# Editing a minibinder against a Salinicola BLUF domain-containing protein

Our target is a BLUF domain-containing protein from Salinicola: MPERLRKLVYLSHATLGVEMRLLLPEVEDILATSRRRNAESGVTGALMFNHGYFAQVLEGRQDALEATFERIQMDERHDHVSILAYDIVPRRVFESWSMGWVGNDDGQTAGTFAGLTERVDRQTRELAGERIYSLLCRRMHDGGA

We start from this binder: MRRRDDENAAATIRLALLLYDSLRRRGIDVTLNIFLNEDAIEITAYKGGRVRTHTFFFRSRRR

Predicted complex (target, then binder):
């Protein structure tokens, strides 16, 4: 029987520093590997790096997401990985992208991410996951609304 | 209690346990802590003198 579609939302702290220009080769490697492996496993999503933080949404069947995320969690280019949501969803919102890139933001999201690296109450964590999901979705579809 | 929320919480807990098992199978020293007041599971891995933390937030049933 068909497995349900899930989204996985996480935030992490990059170990590579905060400046995008110095990180581009590493980010390009992450994207190339993710796009290849995601296409092979039916995973879609988007990745954002902003001011020292990675934020990512992944979509797919549960077994594919679990295998993909194991690899992601072993990657030493980030740490302090916080899984904010792993929820059943009715449809993909990043279907066109094996891994979309929501690159440099003018710092408007930096404060949002920084507040999320600490353990906070349940309501704040739930809102953070929804905000990241909505932000990445908007950026991939609207191109900067 | 929402049935979808329980199912998602169970899946998140399973994701954390899968990571724990994977790290142990690789010979990595790992601890797992549950913080029920914060609806979180924290997995701490010790490798090569480094400490890496993974935190899994889940929605608990209303109490």
């Amino acid at each position: 029987m068909p497995e349900r579609l899930r989204k996985l939302v996480y935030l992490s702290h990059a170990t590579l520093g905060v400046e995008m220009r110095l990180l581009l080769p590493e980010v390009e490697d992450i994207l190339a590997t993710s796009r290849r492996r995601n296409a092979e496993s039916g995973v879609t999503g988007a990745l954002m790096f902003n001011h020292g933080y990675f934020a990512q949404v992944l979509e797919g069947r549960q077994d594919a997401l679990e295998a993909t995320f194991e690899r992601i969690q072993m990657d030493e280019r980030h740490d302090h990985v916080s899984i904010l949501a792993y929820d059943i969803v009715p449809r993909r919102v990043f279907e066109s992208w094996s891994m979309g890139w929501v690159g440099n933001d003018d710092g408007q999201t930096a404060g949002t991410f920084a507040g999320l690296t600490e353990r906070v109450d349940r309501q704040t964590r739930e809102l953070a996951g929804e905000r990241i999901y909505s932000l990445l979705c908007r950026r991939m579809h609207d191109g900067g609304a | 209690m929402r049935r979808r929320d329980d199912e998602n919480a169970a899946a998140t807990i399973r994701l954390a346990l899968l990571l724990y098992d994977s790290l142990r199978r690789r010979g990595i020293d790992v601890t797992l802590n549950i913080f029920l007041n914060e609806d979180a599971i924290e997995i701490t891995a010790y490798k090569g003198g480094r400490v890496r933390t993974h935190t899994f937030f889940f929605r608990s049933r209303r109490r």

Every structure and binding outcome here is a computed prediction, and none comes from an experiment.

## 1. R4->L/L15->E/F56->I

We begin with R4->L/L15->E/F56->I, which is predicted to impair binding greatly. In the starting binder, helix residue R4 rests on target I88, L15 on target E66, F69 and Y86, and strand residue F56 on target I83. The variant has no reliable pose, but a glutamate beside acidic and aromatic groups is a plausible liability. The starting design remains our template, the best design so far.

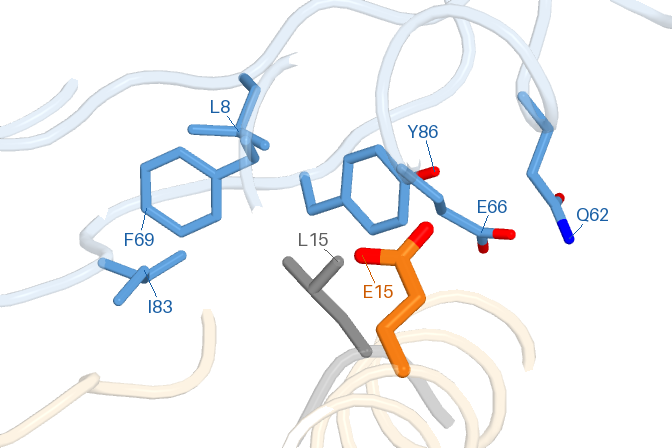
L15->E overlaid on the template's pose, with the old side chain gray, the new one orange, and target residues including E66, F69 and Y86 blue. These views use one predicted model apiece and draw its polar contacts as dashes; the discussion ignores those that don't recur across predictions.

## 2. R52->K/F57->H

R52->K/F57->H is predicted to impair binding. On the binder's third strand, R52 hydrogen-bonds to the target backbone at Q73, D75 and H78, while F57 lies against target L84 and R125. Lysine offers fewer hydrogen-bonding directions and histidine is more polar, so either could matter, though the new contacts are uncertain.

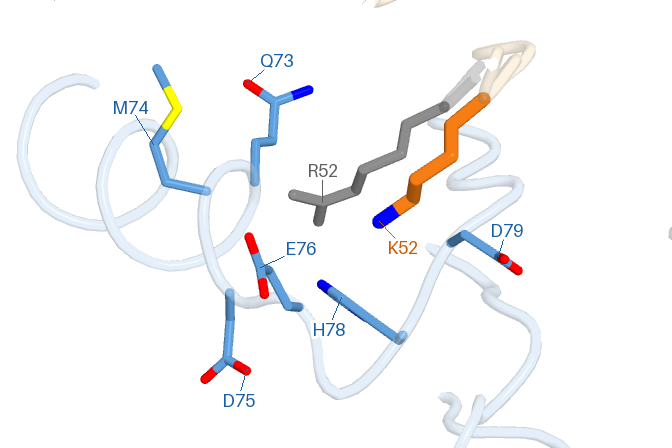
R52->K overlaid on the template's pose, near target Q73, D75 and H78.

## 3. E7->D/L15->A/E42->V

With E7->D/L15->A/E42->V, predicted binding is severely impaired. The template's E7 and E42 form salt bridges with target R4 and R119, respectively. We cannot place the variant confidently, but it shortens one acid, removes the other and trims away most of binder L15's nonpolar surface.

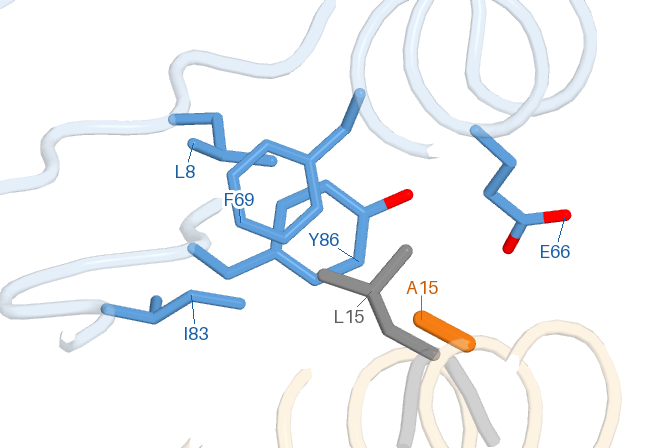
L15->A beside target E66, F69 and Y86.

## 4. A11->W/L23->F/E42->D

Now take A11->W/L23->F/E42->D, which is predicted to impair binding. Along the binder's helix, A11 meets target Y86 and L23 meets target M74. Larger rings may crowd these sites, or aspartate may fall short of target R119. Without a dependable pose, we cannot tell.

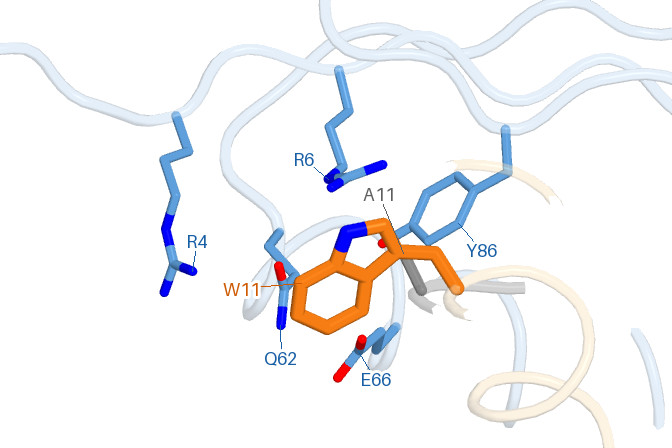
A11->W near target R6, Q62 and Y86.

## 5. L18->A/F56->Y

The pair L18->A/F56->Y is predicted to impair binding. In the template, L18 leans on target E66 and F56 on target I83. The variant's placement is unresolved. Lost helix packing could be the cost, and we cannot judge the tyrosine separately.

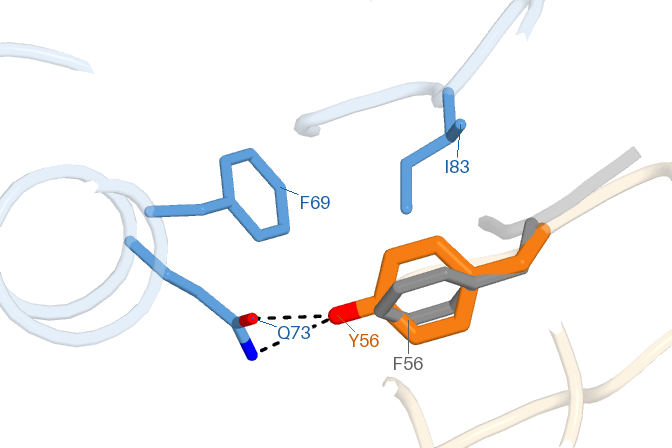
F56->Y beside target F69, Q73 and I83.

## 6. L19->Y/H54->V

L19->Y/H54->V is predicted to improve binding. On the helix, Y19 keeps leucine's contact with target Q73 and also reaches target F69. On the third strand, V54 keeps histidine's contacts with target Q73 and V81 and adds target I83. Broader nonpolar packing probably helps, though either edit could be responsible. We carry both into the template.

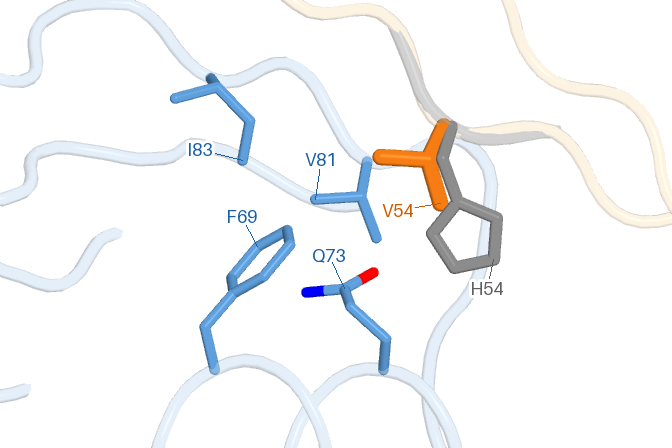
H54->V among target F69, Q73, V81 and I83.

## 7. R26->E/R59->E

Reversing charges with R26->E/R59->E is predicted to impair binding. Helix residue R26 pairs with target E70 and touches target M74, whereas E26 finds no lasting partner. Loop residue 59 goes from a salt bridge with target E126 to facing it with a like charge. Binder S22 also loses its hydrogen bond to target E70. These acidic spots seem poorly suited to glutamate.

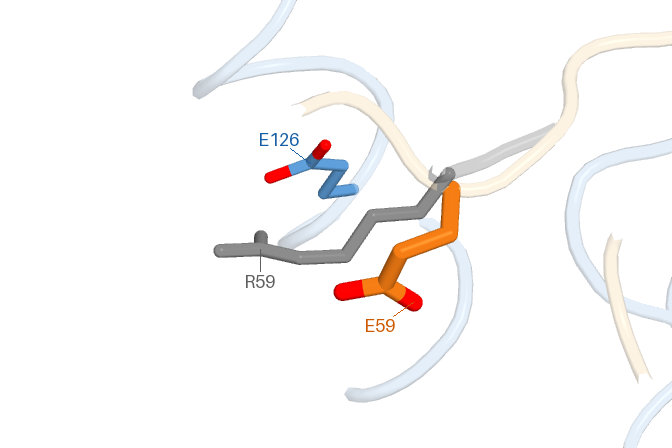
R59->E beside target E126.

## 8. R4->S/L15->Q/R59->Q

For R4->S/L15->Q/R59->Q, the prediction is greatly impaired binding. No convincing pose emerges, and at stake are the binder's contacts with target I88, the F69/Y86 patch and E126. This is another severe setback involving binder L15, which suggests that the patch favors leucine, although other edits always accompany its replacement.

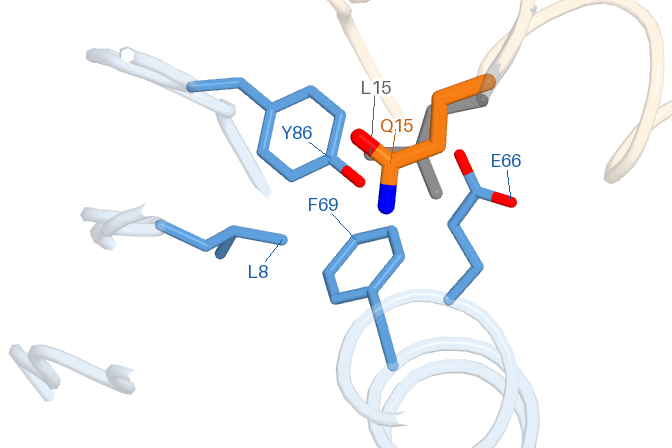
L15->Q near target L8, E66, F69 and Y86.

## 9. A11->I/R26->E/F56->L

A11->I/R26->E/F56->L is predicted to impair binding sharply. It adds bulk where alanine meets target Y86, reverses the charge facing target E70, and removes the ring that now lies against target F69 and I83. Any of these may contribute, since the new arrangement is uncertain.

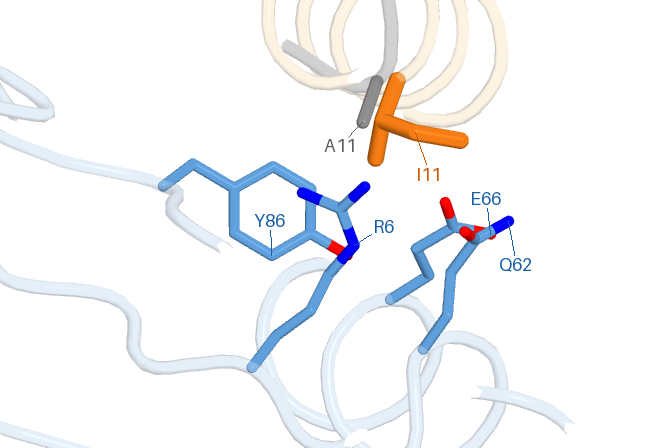
A11->I near target R6, Q62, E66 and Y86.

## 10. R4->E/F56->Y/S60->L

R4->E/F56->Y/S60->L is predicted to improve binding greatly. Binder Y56 gives up target F69, stays against I83 and gains a hydrogen bond to Q73. Binder E4 only grazes target I88, and loop position 60 has no steady partner before or after. Elsewhere, binder Y19 and R52 gain hydrogen bonds to the target backbone at Q73 and M74, respectively, while binder V54 leaves target I83.

The new hydroxyl may help, as may removing a positive charge near the target's own R4. But remember that F56->Y also appears in variant 5, so tyrosine is no guarantee. All three edits join the template.

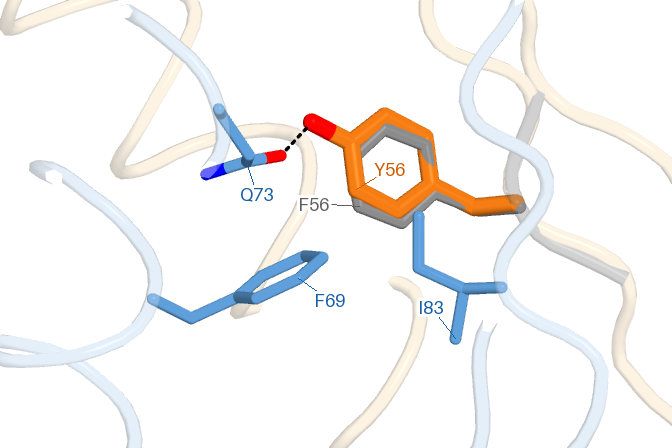
F56->Y with target F69, Q73 and I83.

## 11. Y19->L/Y56->Q

Next comes Y19->L/Y56->Q, predicted to impair binding. Binder Q56 still touches target I83 but lacks the hydrogen bond to Q73. Binder L19 stays with target Q73 and trades M74 for F69 and E70, while binder R26 loses its salt bridge. One or both tyrosines may suit this partly polar surface by combining a ring with a hydroxyl.

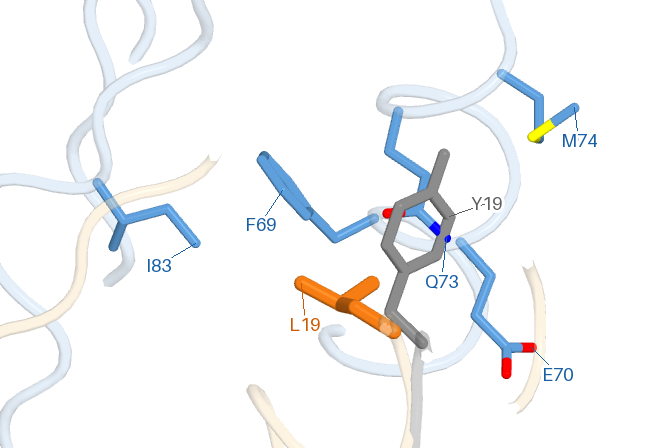
Y19->L among target F69, E70, Q73 and M74.

## 12. R52->H/T53->S/T55->D

Together, R52->H/T53->S/T55->D are predicted to impair binding severely. The template's T53 and T55 pair backbone to backbone with the target strand at V81 and I83. We have no trustworthy new pose, but serine and aspartate favor strands less than threonine does, and histidine lacks arginine's reach toward the target loop.

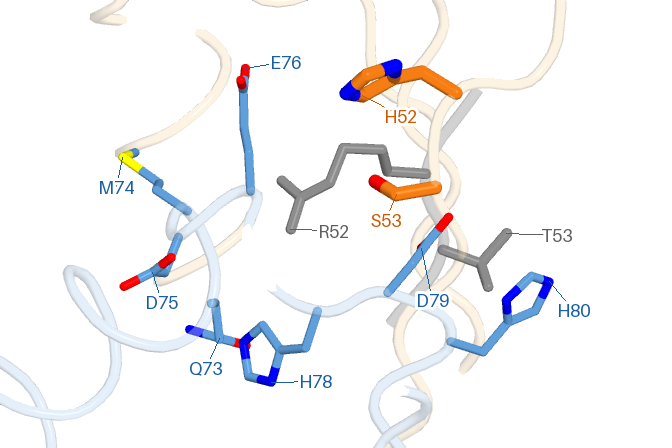
R52->H/T53->S overlaid on the template's pose, near target Q73, D75, H78 and D79.

## 13. E4->A/L23->W/R59->Y

E4->A/L23->W/R59->Y is predicted to impair binding. Binder A4 loses a faint contact, while W23 covers target Q73 and M74, where leucine only brushes M74. Binder Y59 touches target R122 and E126 but cannot keep arginine's salt bridge. Nearby, binder Y19 shifts its hydrogen bond from target Q73 to E66, and binder L15 leaves target F69. The added packing apparently fails to repay these disruptions.

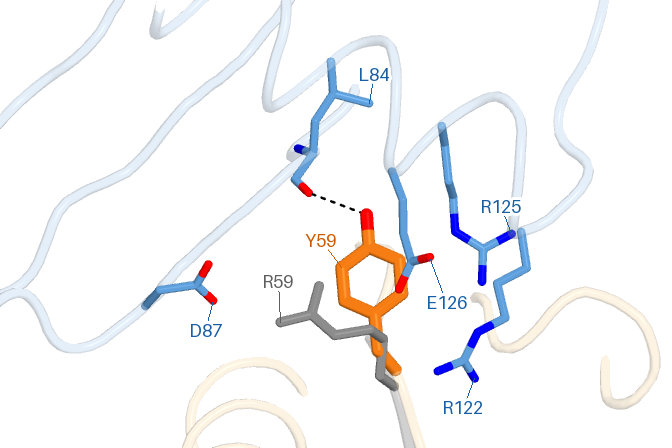
R59->Y near target D87, R122 and E126.

## 14. E7->N/R26->A/R52->E

With E7->N/R26->A/R52->E, predicted binding is greatly impaired. The edits remove the charges that pair with target R4 and E70, and put an acid where arginine donates hydrogen bonds to the target's acidic loop. Repulsion there is plausible, though the variant cannot be positioned reliably.

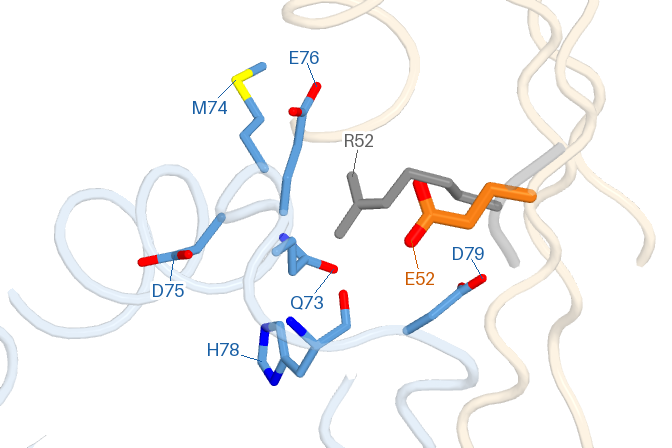
R52->E overlaid on the template's pose, beside target D75, E76 and D79.

## 15. L23->V/D39->E/V54->F

Now consider L23->V/D39->E/V54->F, which is predicted to improve binding. Each position keeps its partners: V23 skims target M74, E39 pairs with target R122, and F54 rests on target Q73 and V81. Elsewhere, binder R50 gains a salt bridge to target E76, while binder R52 loses its bond to target M74. These contacts do not clearly explain the gain. This variant becomes the template.

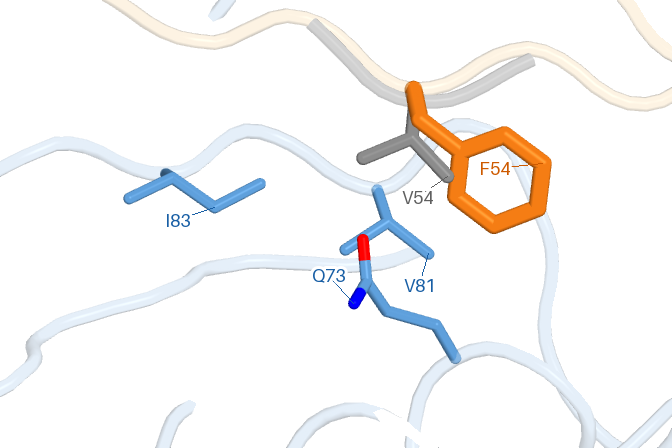
V54->F beside target Q73, V81 and I83.

## 16. E4->R/N8->D/Y19->L

E4->R/N8->D/Y19->L is predicted to impair binding greatly. Helix residue N8 hydrogen-bonds to target R6, D87 and the I88 backbone. Aspartate forms a salt bridge with target R6, but sets a negative charge beside D87. Binder L19 loses tyrosine's hydrogen bond to target Q73 and its contact with M74, while position 4 stays peripheral. Repulsion and lost contacts may both contribute.

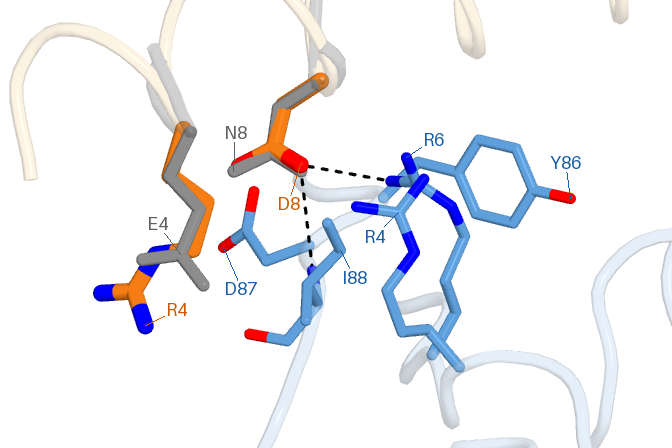
E4->R/N8->D near target R4, R6, D87 and I88.

## 17. N8->Q/F54->Y/F57->V

N8->Q/F54->Y/F57->V is predicted to impair binding severely. It lengthens the amide facing target R6 and D87, adds a hydroxyl near target V81, and removes the ring against target L84 and R125. With the pose unsettled, we cannot single out a cause.

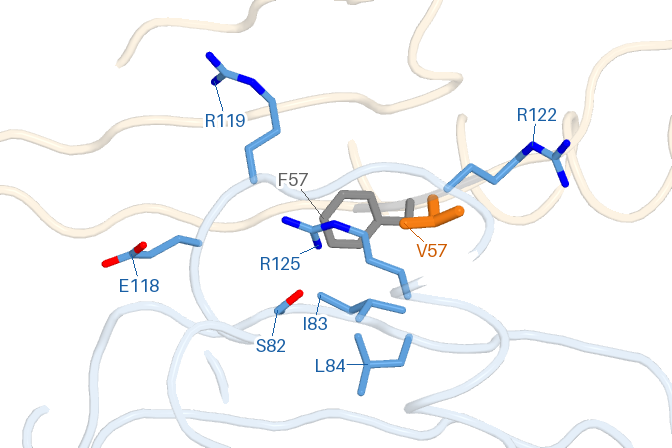
F57->V near target I83, L84 and R125.

## What the predictions favor

Our best design is variant 15, which carries R4->E/L19->Y/L23->V/D39->E/H54->F/F56->Y/S60->L and is predicted to bind far better than the start: MRREDDENAAATIRLALLYYDSVRRRGIDVTLNIFLNEEAIEITAYKGGRVRTFTYFFRLRRR

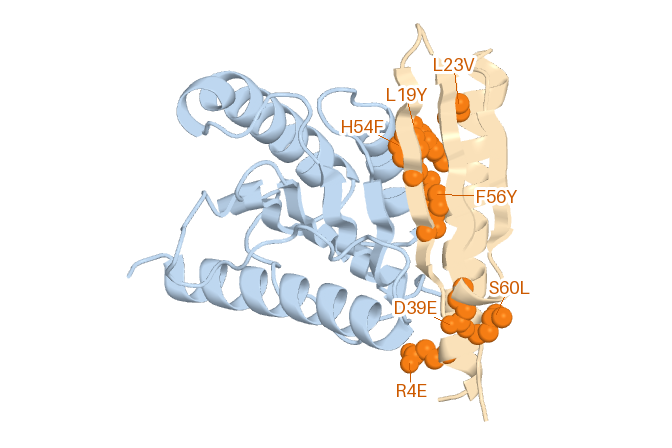
The final complex, with the target pale blue, the binder pale orange and side chains that differ from the start as orange spheres.

So what does this target want? Every variant combines edits, so our preferences for single positions are inferences. The predictions favor a binder strand, through T53, T55 and F57, that pairs with the target backbone at V81 and I83. Alongside it, they favor a helix with a neutral amide at 8, a small residue at 11, and leucines at 15 and 18. Around target Q73, they favor hydrogen-bonding tyrosines at binder positions 19 and 56, with a nonpolar residue at 54.

They also favor complementary charges: binder arginines at 26, 52 and 59 near acidic patches, and glutamates at 7, 39 and 42 facing target arginines. They argue against polar replacements at 15, extra bulk at 11 or 23, acids at 8, 26, 52 or 59, and edits likely to weaken the pairing strand or remove its ring at 57.